User: The target is the reductase component of 4-hydroxyphenylacetate 3-monooxygenase from Micrococcales.

Target sequence: MTTPEPDPPVSEEARDEFRATMSRLASGVCVVAVRERHQDLAMTATSLVSVSLDPPTVLFTVHSDARLREAVEPGSRWAVSILGSGALAAADWLATPGRPAFDQLATVAHHRGDLSGAAILDDASAWLECETQWIRPAATHDVVVGRVLASARVPGSGGAVLHFHGRMTTIP

Starting minibinder, 74 residues: MTLDEVRKKIMTNRGVPFQVWYDEDGELFILIPEENVPKLNFSDFDITLITKYETKNDFGRIMRLVTYKLKRKQ

Modelled complex:
Amino acid sequence: MTTPEPDPPVSEEARDEFRATMSRLASGVCVVAVRERHQDLAMTATSLVSVSLDPPTVLFTVHSDARLREAVEPGSRWAVSILGSGALAAADWLATPGRPAFDQLATVAHHRGDLSGAAILDDASAWLECETQWIRPAATHDVVVGRVLASARVPGSGGAVLHFHGRMTTIP
Amino acid sequence: MTLDEVRKKIMTNRGVPFQVWYDEDGELFILIPEENVPKLNFSDFDITLITKYETKNDFGRIMRLVTYKLKRKQ
């Protein structure tokens, strides 16, 4: 009697298929930024969701170990830049681990949100300023739900950064 | 020299992001994607390669990064 070959790691094969499946969902790209103790923290995200129009509510997800996660506790204010076509290099950069902890946005053109003090990228096509309502863990990530305090489209800004098939690209 | 002054000397109209810092001994460093090195202005500095490494960014793309040490020319 032979020992049956062990099942392949379902989680590894299933993880690869899940990643590939989700890569078919084209997504806009944004940057979530928060100002903490005179430093800008920012990350690139594709997980922004409009939860409600009344009251205006959004969510995004963040890895539980991310530096930004500690800065978005309930009551914290932050900004979201929905990226226009000029922002591709910034999107890639702010998605890259291992960057120094301070001055993360010093070479990325931005201005201050009036309500959050957080950075809004100059290459945004639209932006939001939000306040964290609550956070819930979901596996490796936390779901951050925020009340929208203000939002606007940027006049004259066009195009988008998109994530599709594991690549970031732009449309005019 | 302040970090803002360093950034201004290095940045070009190509507008690529990078970070600079001083270490605890006062030595100046830059981190940048390798492909973007030719888009920067290093004419005021002698540069020394310290590290190259690859990493996956949050979206699974391979990013090749370099760290240079910068010394200001006289």

Where does the binder sit?

Expert: It covers a helix and neighbouring loops on the target. Target W93 and P100 offer nonpolar surface, D92 and D103 carry negative charge, and T107 lies further along the loop. Target T44, T46, H163 and M168 form another patch beside A95. The structures and every effect on binding described here come from computer predictions, with nothing measured.

User: What happens with R to H at binder position 61?

Expert: R61, on the binder's fourth strand, forms a salt bridge with target D92. Predicted binding is essentially unchanged, so the starting design remains the current lead. H61 hydrogen bonds to target D92 and the G166 backbone, and rests against R167 and M168. These contacts may roughly offset the lost charge pair.

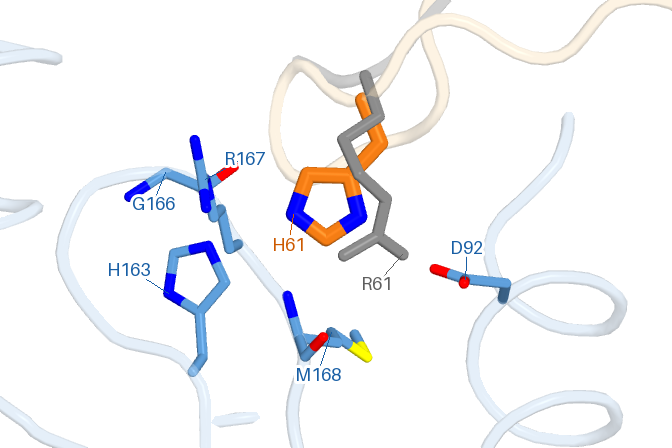
R to H at position 61, with the old side chain gray, the new one orange, and target D92, H163, G166, R167 and M168 blue. Throughout, dashed lines are the polar contacts of just the one model drawn; a bond that most other predictions lack is treated as absent in the text.

User: And F to W at position 59?

Expert: Binder F59 reaches from a loop to target T44, A45, T46, A95, H163 and M168. The modelled interface is about as good as before, and the replacement is not kept. W59 meets the same residues and adds a hydrogen bond to T46. The patch seems to accept a larger aromatic ring without rewarding it.

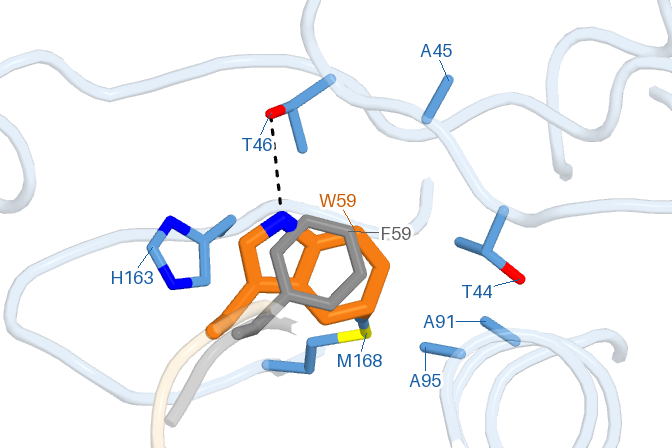
F to W at position 59, among target residues including T44, T46, A95, H163 and M168.

User: What about F to V at position 18?

Expert: Binder F18, in a loop, lies against target T107 and also makes a backbone hydrogen bond to it. This variant is predicted to bind far more weakly and is dropped. It cannot be placed reliably on the target, so there are no new contacts to interpret. Possibly the short, branched valine cannot support the loop as the ring does.

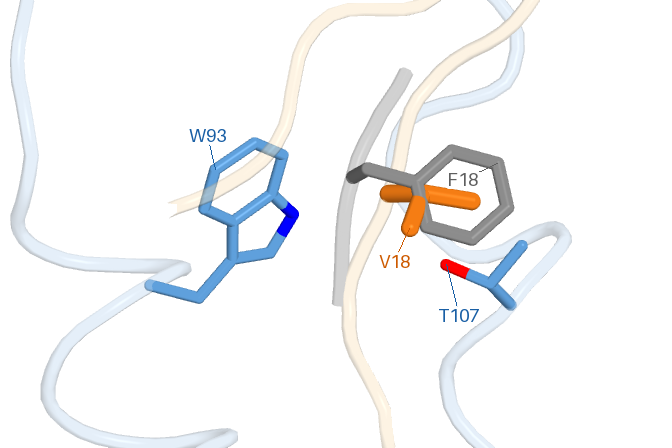
F to V at position 18, with target W93 and T107.

User: How does P to M at position 17 fare?

Expert: P17, in the same binder loop, touches target A89 and W93. The replacement is expected to enhance affinity, and the variant becomes the current lead. M17 keeps those partners and extends to target A90, T107 and V108. A long, flexible, nonpolar side chain probably fills this space better than proline's compact ring.

Shifts elsewhere may contribute. Binder R14 gains a salt bridge with target D123, and binder N57 a hydrogen bond to the target D92 backbone, while binder R7 and F59 lose contact with target T107 and A45, respectively.

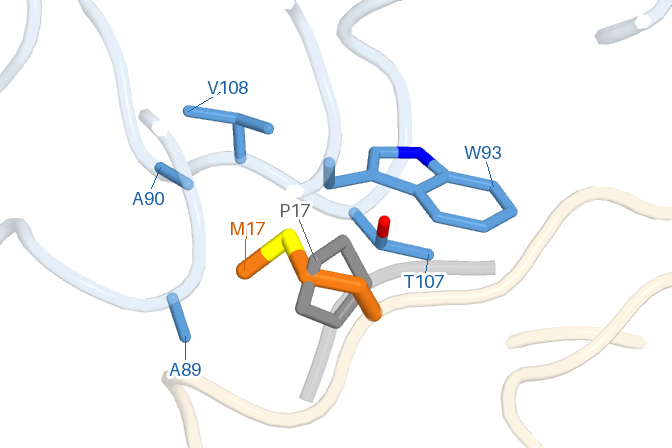
P to M at position 17, with target A89, A90, W93, T107 and V108.

User: What does F to G at position 18 do?

Expert: In the current lead, binder F18 still has its packing and backbone hydrogen bond with target T107. The modelled interface deteriorates sharply, so F18 stays. Glycine preserves the hydrogen bond but loses the packing. Binder L31 also parts from target R99, although binder F59 regains target A45. The backbone bond alone appears insufficient, and glycine may also leave the loop too flexible.

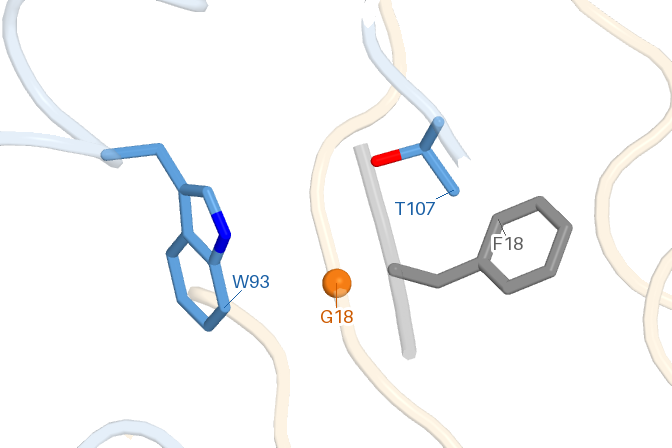
F to G at position 18, shown with target W93 and T107.

User: And L to F at position 65?

Expert: L65, on the binder's fourth strand, only grazes target W93 and T96. The change is predicted to weaken binding and is set aside. F65 sits more fully against both, but binder L31 loses target W93, and binder N57 loses its bond to the target D92 backbone. The bulkier ring may gain its contacts by crowding out its neighbours.

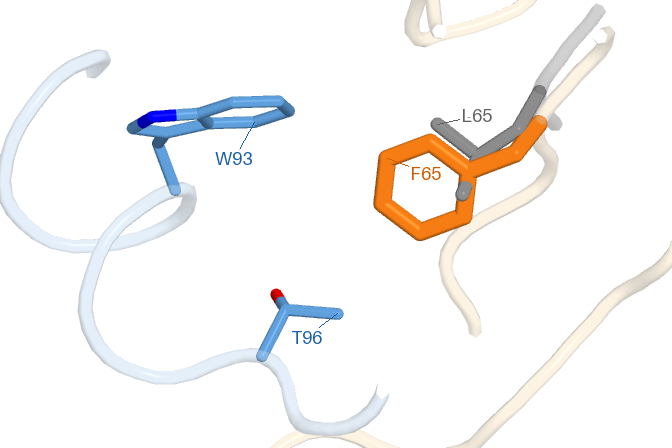
L to F at position 65, with target W93 and T96.

User: What comes of P to V at position 33?

Expert: P33, on the binder's second strand, rests against target W93. The variant is predicted to bind more tightly and becomes the current lead, carrying M17 and V33. Valine also contacts W93, and binder M17 no longer reaches target T107, so the contacts do not explain the gain. One possibility is that valine, which favors strands and has the backbone NH that proline lacks, steadies the sheet.

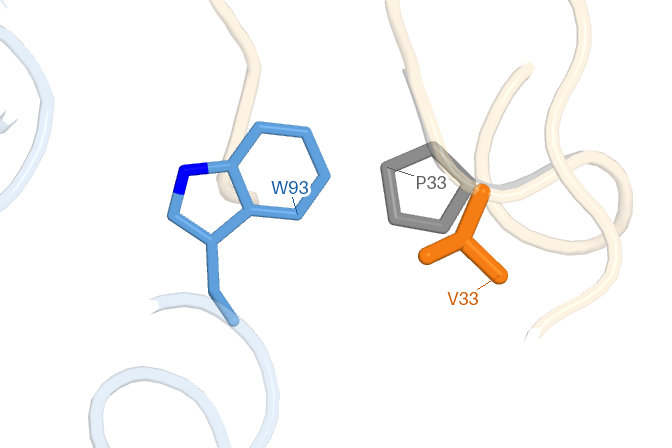
P to V at position 33, beside target W93.

User: How about V to F at position 20?

Expert: V20, on the binder's first strand, has no consistent contact with the target. This replacement is expected to reduce affinity greatly and is discarded. F20 merely brushes target F102 and D103. Binder M17 and Q19 pick up target T107 and Q104, respectively, while binder L31 loses target R99. These shifts hardly account for so large an effect; perhaps the ring disturbs the binder's own packing.

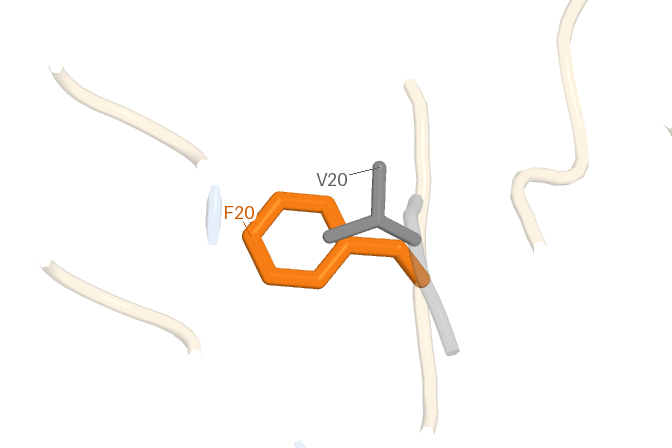
V to F at position 20, with no target residue near enough to be drawn.

User: And I to T at position 32?

Expert: I32, on the binder's second strand, makes only glancing contact with target W93. Expected affinity stays about level, and the current lead is retained. T32 is just as peripheral, which may be why a smaller, more polar side chain makes little difference.

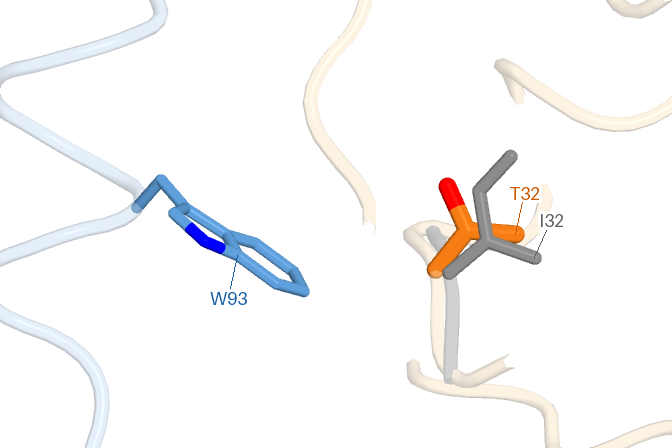
I to T at position 32, with target W93.

User: What happens with F to H at position 59?

Expert: Binder F59 now nestles against target T44, T46, A95, H163 and M168. The modelled interface deteriorates, so phenylalanine stays. H59 hydrogen bonds to T44, makes a backbone hydrogen bond with H163, and still touches A95, H163 and M168, but loses the packing against both threonines. Since tryptophan is tolerated, this patch probably values a broad hydrophobic ring over added hydrogen bonds.

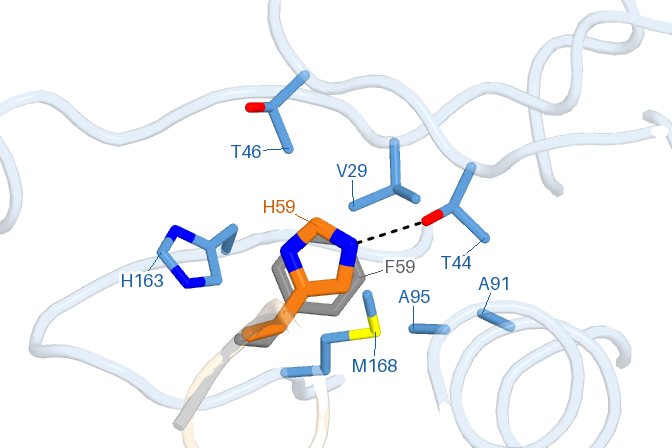
F to H at position 59, with target residues including T44, T46, A95, H163 and M168.

User: What about R to L at position 7?

Expert: R7, on the binder's first helix, forms a salt bridge with target D103 and leans on A106. The variant is predicted to bind much more weakly and is not carried forward. L7 only skims target A106 and T107, and binder Q19 loses a hydrogen bond to target R99. Leucine has neither the charge nor the reach to pair with D103, which likely explains the loss.

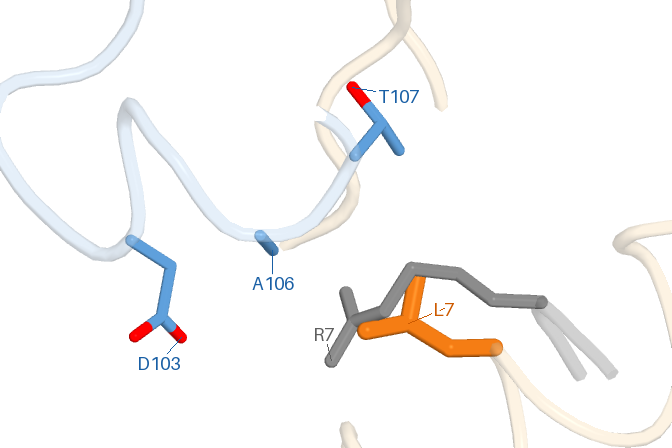
R to L at position 7, with target D103, A106 and T107.

User: And M to D at position 11?

Expert: M11, in a binder loop, lies against target T107. The replacement is predicted to weaken binding, so M11 remains. D11 has no lasting target contact. The salt bridge from binder R14 to target D123 disappears too, as does the hydrogen bond from binder Q19 to target R99. A short, charged side chain seems a poor substitute for methionine against the threonine, and it may unsettle the loop.

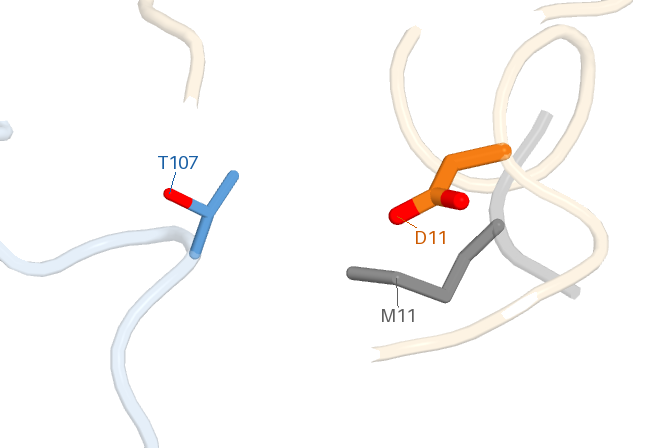
M to D at position 11, with target T107.

User: How does R to K at position 61 turn out?

Expert: In the current lead, binder R61 both touches target D92 and forms a salt bridge with it. The modelled interface improves, and K61 joins M17 and V33 in the current lead. Lysine makes the same contacts, so they leave the gain unexplained. Its smaller charged group may simply fit more easily beside D92.

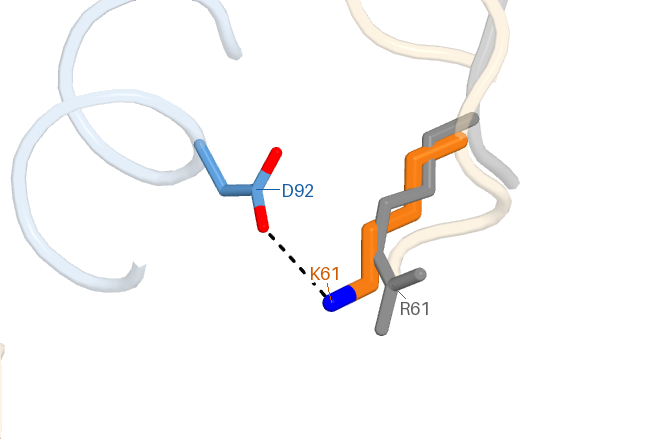
R to K at position 61, beside target D92.

User: What does Q to N at position 19 do?

Expert: Q19, on the binder's first strand, sits against target W93 and P100, and hydrogen bonds to target R99 and the backbone of P100 and F102. The change is expected to reduce affinity and is left out. N19 still touches P100 and bonds to the target D103 backbone, but gives up W93 and the original hydrogen bonds. One carbon shorter, it probably cannot place its amide where glutamine does.

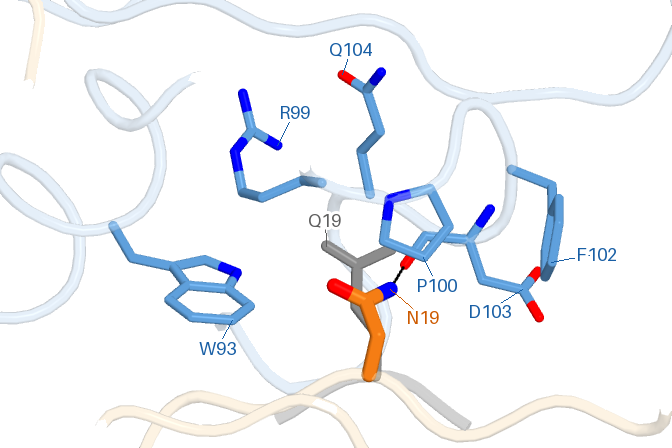
Q to N at position 19, with target W93, R99, P100, F102, D103 and Q104.

User: And F to H at position 18?

Expert: Binder F18 holds target T107 through packing and a backbone hydrogen bond. This variant is predicted to bind more weakly, and the current lead stands. H18 keeps both interactions, but binder M11 loses touch with T107. The penalty is milder than with valine or glycine, suggesting that a ring does part of the job, while the larger, nonpolar phenylalanine better organizes this loop.

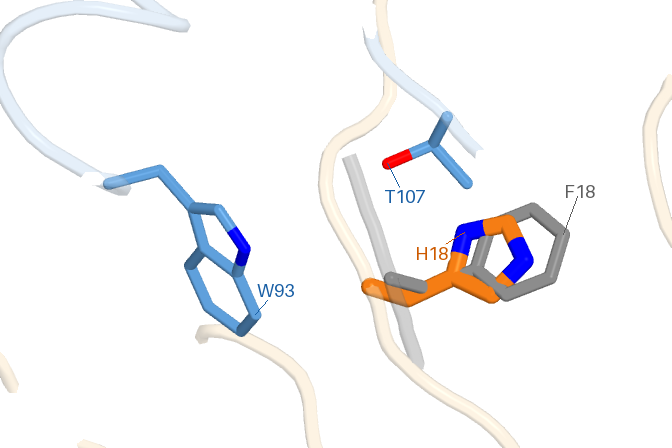
F to H at position 18, alongside target W93 and T107.

User: Which design comes out best overall?

Expert: It combines P to M at position 17, P to V at position 33 and R to K at position 61. It is predicted to bind far more tightly than the starting design, and its interface is modelled with confidence.

Final sequence: MTLDEVRKKIMTNRGVMFQVWYDEDGELFILIVEENVPKLNFSDFDITLITKYETKNDFGKIMRLVTYKLKRKQ

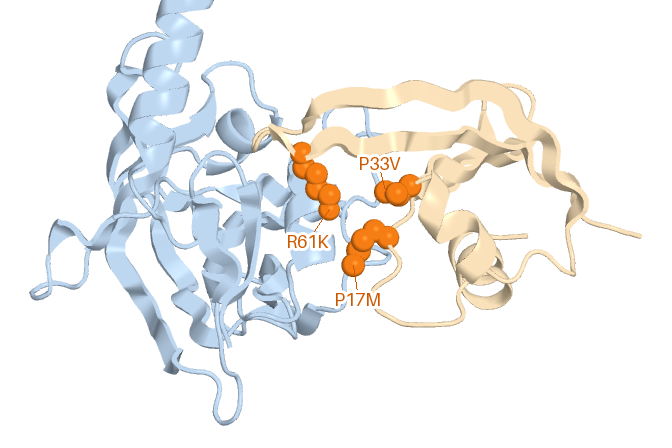
The whole final complex, with the target pale blue, the binder pale orange, and side chains that differ from the start as orange spheres.

User: So what does this target want from a binder?

Expert: The predictions favor nonpolar side chains around target W93, with methionine at binder position 17 and valine at 33, alongside L31. Against target T107, they favor methionine at 11 and phenylalanine at 18. The patch by target H163 and M168 prefers a large hydrophobic ring at 59, either phenylalanine or tryptophan.

For polar contacts, they favor both the right chemistry and the right length: arginine at 7 for target D103, lysine at 61 for target D92, and glutamine at 19 for the target loop around P100. Binder R14, W21, N57, D58 and M63 also contact the target, but no variant tests them.

The predictions argue against small or polar residues at 18, histidine at 59, aspartate at 11, a shorter amide at 19, and trading the charge at 7 for leucine. They also disfavor phenylalanine at 20 or 65, where extra bulk adds some contact yet gives a poorer modelled interface.